Scientist: The target is a DUF1828 domain-containing protein from Lentilactobacillus kisonensis.

Target sequence: MINPLNNVFNKLKVNSVKSTYHFEMPDNAKIIIVTPFVDPFGDGITLSMIEKEGAFTVSDDGYTLWNLRTRIINGDNEAKYNRLLAAIGNHNQVNLTSHIGLSKSGGEDEIPQLINTVTQTIIEINTMAYWLNSQ

Starting nanobody, numbered sequentially along the chain: DVQLQESGGGSVQAGGSLTLSCTASGLIYYIIYTGWYRQAPGKERELIATIGSHGKTDYKDSVQGRFIITRDNTGDNTKSTVTLQMNRLKPEDTAVYYCNTKLAGSRGDTWGQGTRVTVSS

Structure prediction before any mutation:
């Protein structure tokens, strides 16, 4: 009997990234990364990547903060959510600025880690914010 | 460049129904979010319904159970239509209704020009 795990193993080695991540390069300035993850708001998590002078920056294009300001943040709770974003961003060493959103930069060999770390930060922020708002 | 077209507004008597549509066209790679907002005369614009890229919906309490947001995603990422079915309409639903959409890779969001809904007693 053929070992079905060998077939699965070979498929996973070849297709795992292709089957779950989607990449688009609509122009020469930016790569759009559609991750397989969904936040608690039902929004697919997407990233962009740009290159400048040998440094690669992965970011959410400001989506996380925009979404929270659209759905959750108001004048009464803004300080609480700003502290949440800062704490999680700092813990994961992911920058948060009003111009870029959540971002992390590195060399070409670090790109998989940049994608994973920014994605993890987005998931953590949105999960905590969603849960706090539901209380 | 993405453009939004709202349609389906008009006048209806209380208790009636209307269906609004928001169609996105142009260079669309991935739509993360679509929301419906409304603005009644003399009031601030308010978010009333949202649908995410994976179909989760959320509603403001004042429309929960009466309004239904849906998206026709037939696998063509270059076009998307979102509808808002509005049932058991009340005079307080009278407003200009706007759709708003957020695209992957875009720093801004995109708004339609609005469609007027009038609900008479």

Colleague: The structures and every effect on binding are computed rather than measured, reflecting how a structure prediction model judges the interface.

Scientist: What happens with serine in place of Tyr29 and phenylalanine in place of Tyr30, in the binder's CDR1?

Colleague: Predicted binding is reduced. Tyr29 lies against the target's Pro26 and Ile32, and Tyr30 against its Val34 and Thr46. The candidate has no reliable pose, so its contacts are unknown. The starting design remains the template.

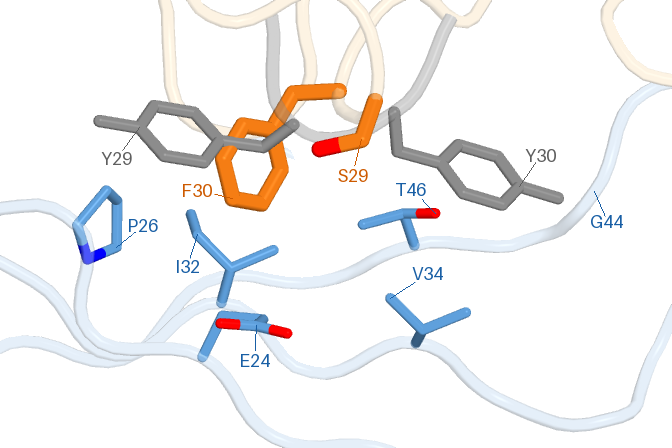
Serine in place of Tyr29 and phenylalanine in place of Tyr30 near target Pro26 and Val34, with old side chains gray, new ones orange and target residues blue. The close-ups each come from a single predicted structure, whose polar contacts are dashed; a bond that most other predictions lack is treated as absent in the text.

Scientist: And leucine in place of the binder's Ile32, with arginine in place of Tyr33?

Colleague: Predicted affinity rises, and this becomes the template. Leu32 keeps the contact with target Tyr63 and trades Asp43 for Thr46. Tyr33 rested against the target's helical Tyr63, Trp66 and Arg71; Arg33 retains Trp66 and hydrogen-bonds to Asn67 and Thr70. Those bonds may outweigh repulsion from Arg71, though either replacement could contribute.

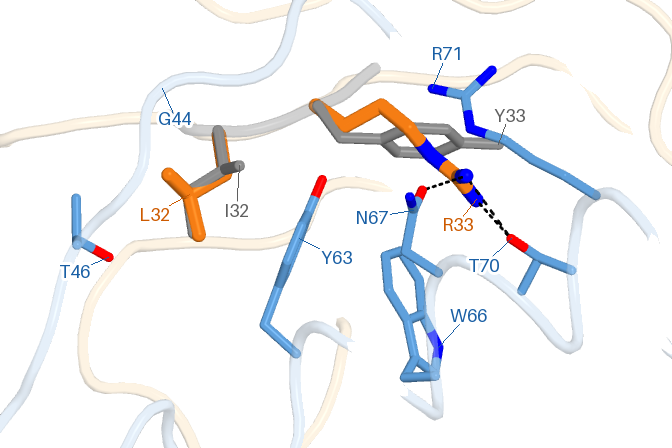
Leucine in place of Ile32 and arginine in place of Tyr33, near target Tyr63, Trp66, Asn67 and Thr70.

Scientist: What about isoleucine in place of Ser53, in CDR2?

Colleague: It underperforms badly in silico. Ser53 hydrogen-bonds to the backbone of target Gly44, which isoleucine's side chain cannot do. That may explain the drop, but no dependable pose emerges.

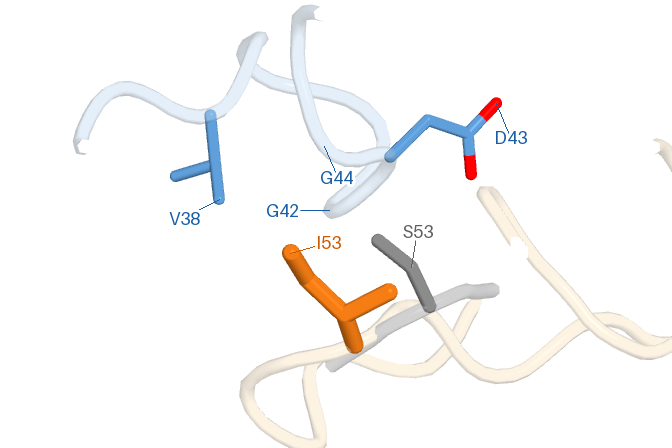
Isoleucine in place of Ser53, near target Gly42 and Gly44.

Scientist: Arginine in place of Lys56, with leucine in place of CDR3's Asn100?

Colleague: Predicted affinity falls steeply. Lys56 bonds to the backbone of target Pro40 and lies against Gly42, while Asn100 only grazes target Trp66. The model cannot place this candidate reliably, leaving the cause unresolved.

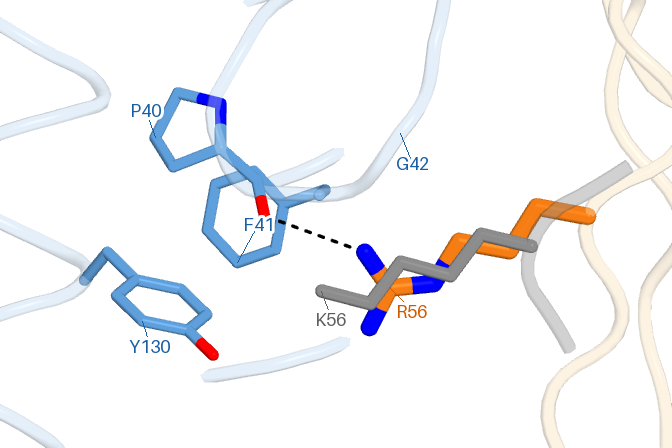
Arginine in place of Lys56, near target Pro40 and Gly42.

Scientist: Tyrosine in place of Lys56, with glycine in place of CDR3's Asp109?

Colleague: This is far less likely to bind, by the model. The pose is uncertain, but the replacements remove both the amine suited to target Pro40's backbone and the carboxylate bonded to target Trp66. Either loss could matter.

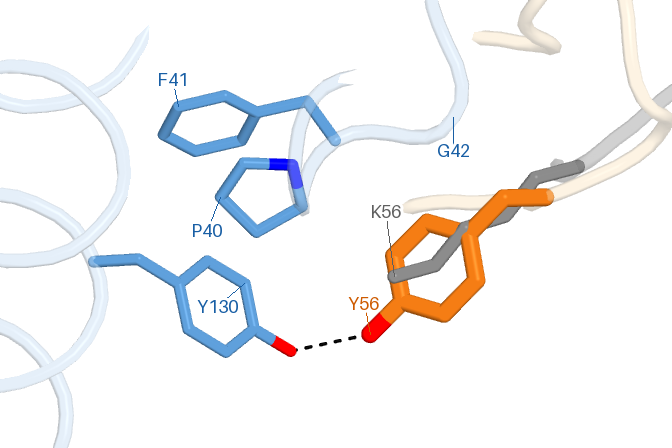
Tyrosine in place of Lys56, near target Pro40 and Tyr130.

Scientist: How about serine in place of both Tyr29 and Asp58?

Colleague: Predicted binding is essentially unchanged, so the template stays. Ser29 finds no steady partner, but neighbouring Tyr30 picks up target Pro26. In CDR2, Ser58 hydrogen-bonds to target Arg71 where aspartate formed a salt bridge. These contacts may offset the losses, which include Lys56's bond to target Pro40.

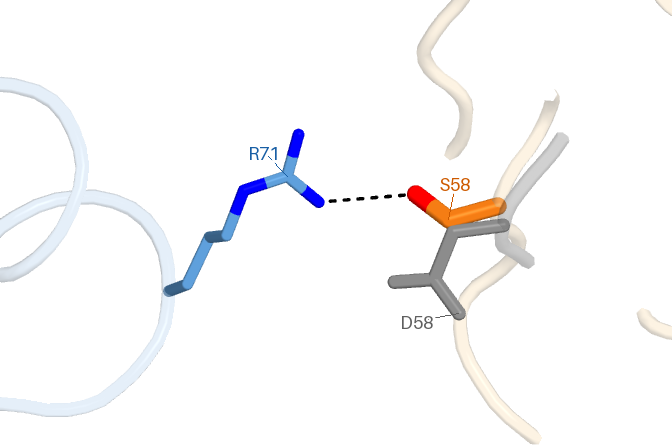
Serine in place of Asp58, near target Arg71.

Scientist: Serine in place of Gly52, in CDR2?

Colleague: Predicted binding is greatly improved, making this the template. Glycine only brushed target Gly42 and Asp43; serine nestles against both and bonds to Gly42's backbone. The binder's Ser53 and His54 gain backbone hydrogen bonds to Asp43 and Gly42 respectively, and its Thr50 settles against target Arg71. A small polar side chain seems to fill a gap and align the loops.

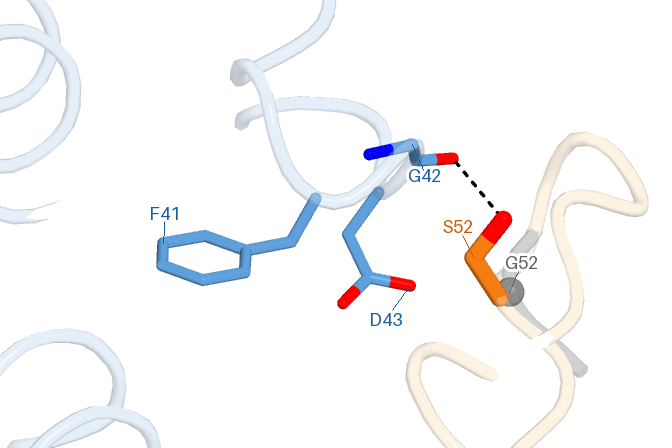
Serine in place of Gly52, near target Gly42 and Asp43.

Scientist: What does glutamine in place of Arg33 do?

Colleague: Predicted affinity falls sharply. Glutamine keeps target Trp66 and Asn67 but loses the bond to Thr70. The binder's Thr50 and Asp109 also lose packing. Arginine's reach apparently matters more than relieving the like charge near target Arg71.

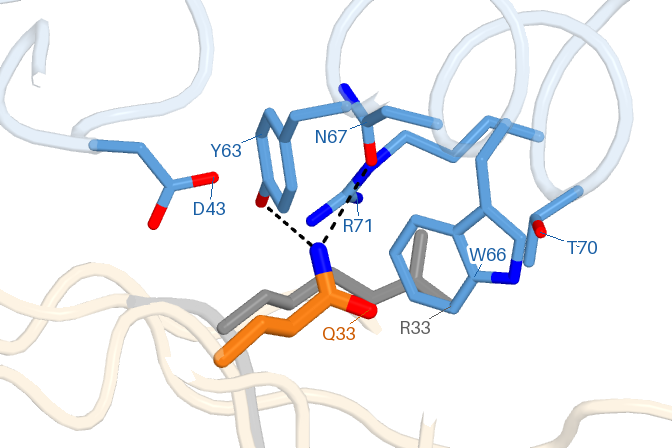
Glutamine in place of Arg33, near target Trp66, Asn67 and Thr70.

Scientist: Threonine in place of Ser53, with proline in place of CDR3's Arg107?

Colleague: The candidate strongly underperforms in silico. Thr53 keeps its backbone bond to target Asp43 but, despite having a hydroxyl, loses the bond to Gly44. Proline gives up Arg107's bond to the backbone of target His99 and finds no lasting contact. Their effects cannot be separated.

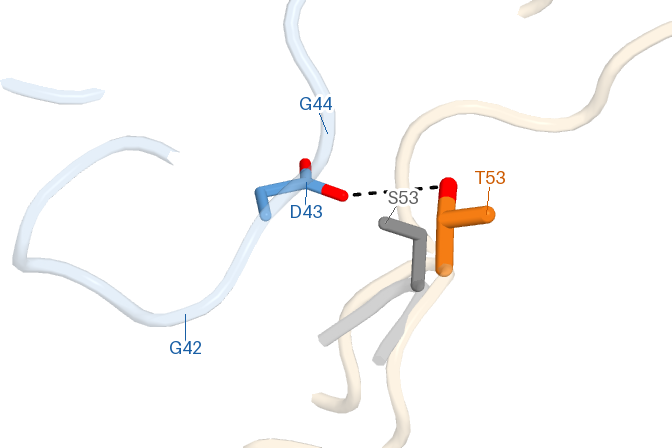
Threonine in place of Ser53, near target Asp43 and Gly44.

Scientist: Threonine in place of Leu32, with lysine in place of Ser52?

Colleague: Predicted binding is much reduced, with no trustworthy pose. Threonine may cover target Tyr63 less well than leucine, and lysine may be too long for serine's niche against target Gly42 and Asp43.

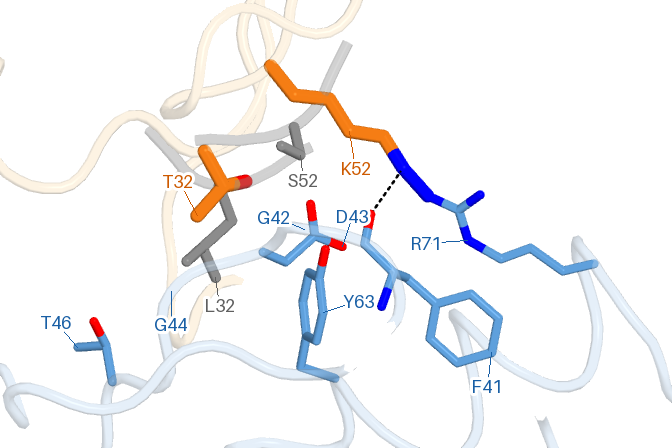
Threonine in place of Leu32 and lysine in place of Ser52, near target Gly42, Asp43 and Tyr63.

Scientist: And arginine in place of Ser53?

Colleague: By the model, binding is far less likely. The bonds to target Asp43 and Gly44 disappear, and arginine merely skims Val34 and Thr46. The binder's Thr50 also loses its hold on target Arg71. As with isoleucine and threonine, extra bulk seems unwelcome here.

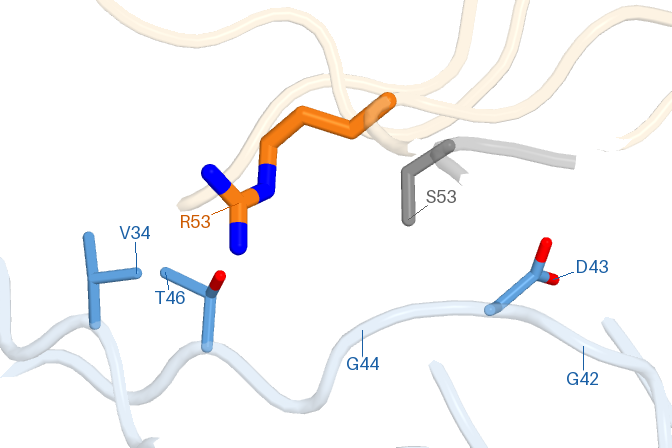
Arginine in place of Ser53, near target Val34, Gly44 and Thr46.

Scientist: Tyrosine in place of His54, next along CDR2?

Colleague: Predicted affinity drops a long way. Tyrosine still touches target Val38 and adds Gly44, but the backbone pairing with Gly42 goes, as does Ser53's bond to target Asp43. The larger ring probably shifts the loops out of alignment.

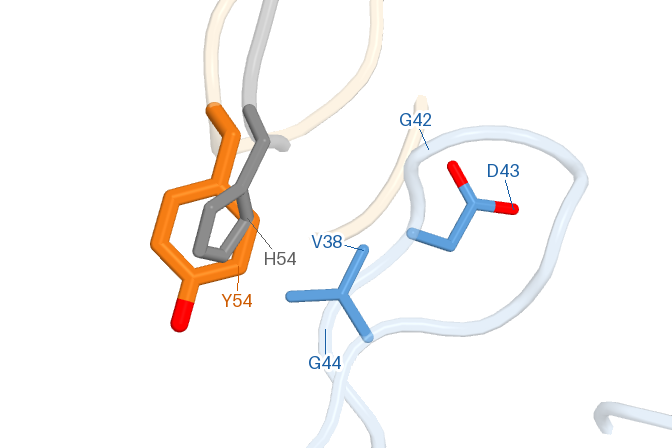
Tyrosine in place of His54, near target Val38 and Gly42.

Scientist: Valine in place of Asp58, with serine in place of CDR3's Gly105?

Colleague: This underperforms heavily in silico and cannot be placed with confidence. Valine cannot keep a polar link to target Arg71, as serine did. Gly105's backbone bond to target Lys30 might also depend on glycine's flexibility.

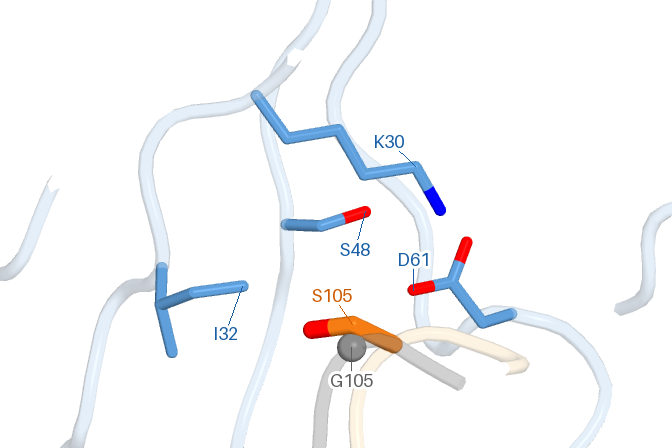
Serine in place of Gly105, near target Lys30 and Asp61.

Scientist: What about arginine in place of both Tyr29 and Lys102?

Colleague: It outperforms the template in silico and takes over. Arg29 exchanges packing against target Pro26 and Ile32 for a salt bridge with Glu24, which binder Tyr30 now bonds to as well. In CDR3, Arg102 keeps lysine's contacts with target Tyr63 and Trp66 and adds a bond to Asp61's backbone. The gain could come from either site.

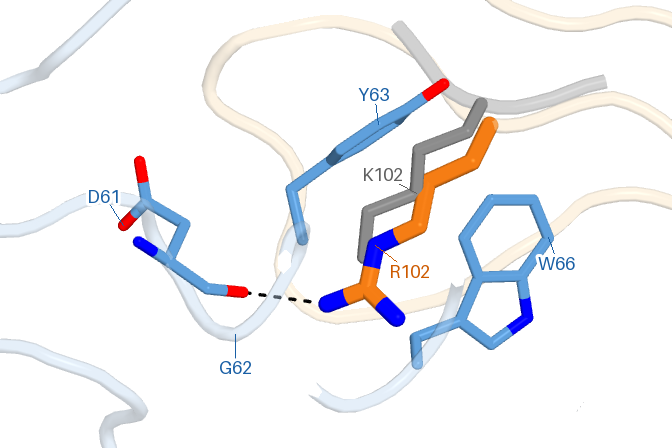
Arginine in place of Lys102, near target Asp61, Tyr63 and Trp66.

Scientist: Tyrosine in place of Arg102, with asparagine in place of Asp109?

Colleague: Predicted binding is sharply reduced. Tyrosine preserves arginine's contacts, while Asn109 still touches target Trp66 but loses the hydrogen bond. That loss may matter, but CDR3 also gains contacts with target Asp61, so the contacts do not fully explain the drop.

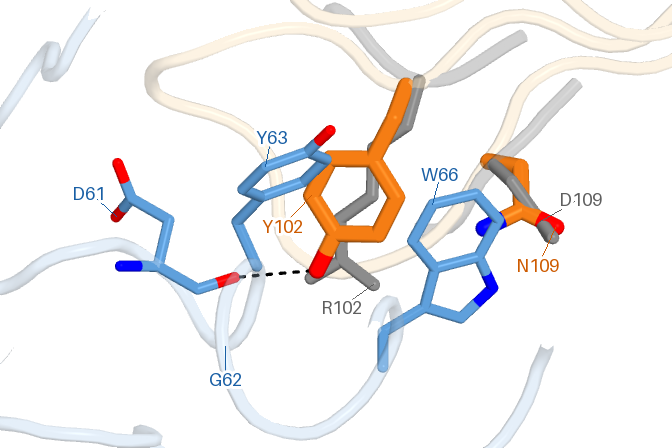
Tyrosine in place of Arg102 and asparagine in place of Asp109, near target Asp61 and Trp66.

Scientist: Tyrosine in place of both Arg29 and Arg33?

Colleague: There is a large fall in predicted affinity. Tyr29 returns to target Pro26 and Ile32, giving up the Glu24 salt bridge. Tyr33 lies along the target helix without arginine's bonds to Tyr63, Asn67 and Thr70. Taken together, aromatic packing seems a poor substitute for these polar links.

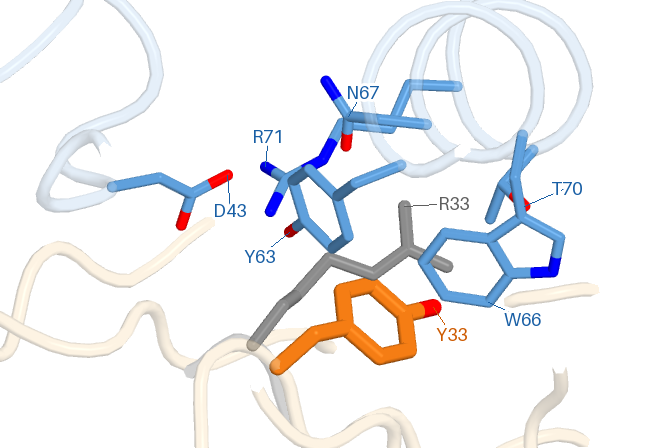
Tyrosine in place of Arg33, near target Trp66, Thr70 and Arg71.

Scientist: Histidine in place of Tyr30, with phenylalanine in place of Leu32?

Colleague: The model finds this less likely to bind. His30 touches target Val34 instead of Glu24 and Pro26, and Phe32 loses leucine's contact with target Tyr63 without finding a steady alternative. Either could be responsible.

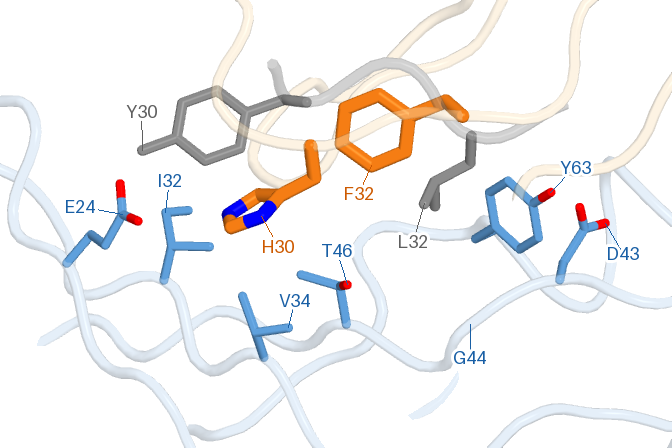
Histidine in place of Tyr30 and phenylalanine in place of Leu32, near target Glu24, Val34 and Tyr63.

Scientist: Which candidate is best overall?

Colleague: The one carrying Arg29, Leu32, Arg33, Ser52 and Arg102. Its interface is confidently modelled, and its predicted binding is greatly improved over the start.

Its sequence: DVQLQESGGGSVQAGGSLTLSCTASGLIRYILRTGWYRQAPGKERELIATISSHGKTDYKDSVQGRFIITRDNTGDNTKSTVTLQMNRLKPEDTAVYYCNTRLAGSRGDTWGQGTRVTVSS

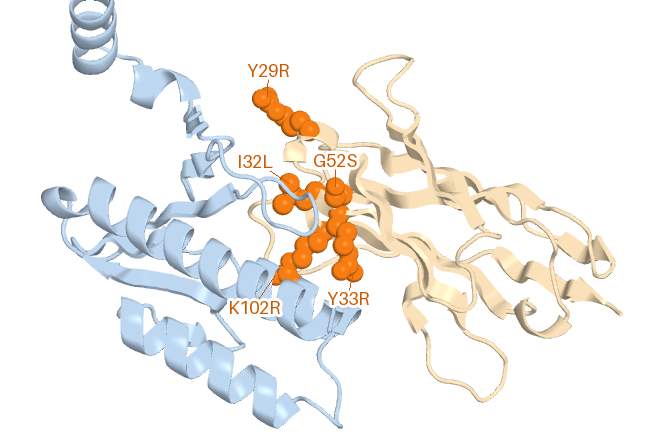
The whole complex, with the target pale blue, the binder pale orange and side chains that differ from the start as orange spheres.

Scientist: So what does this target want from a binder?

Colleague: The predictions favor a close, hydrogen-bonded fit between CDR2 and the target's loop from Pro40 to Gly44, using small serines at binder positions 52 and 53, with His54 and Lys56 retained. Against the target's helix, they favor the binder's long, hydrogen-bonding Arg33. The best candidate also sets Leu32 and Arg102 against target Tyr63, Asp109 against target Trp66, and Arg29 and Tyr30 against target Glu24, though support for these, and for Lys56, comes from paired replacements. The predictions argue against extra bulk at binder positions 52 to 54 and against shortening Arg33, and suggest keeping position 58 polar beside target Arg71.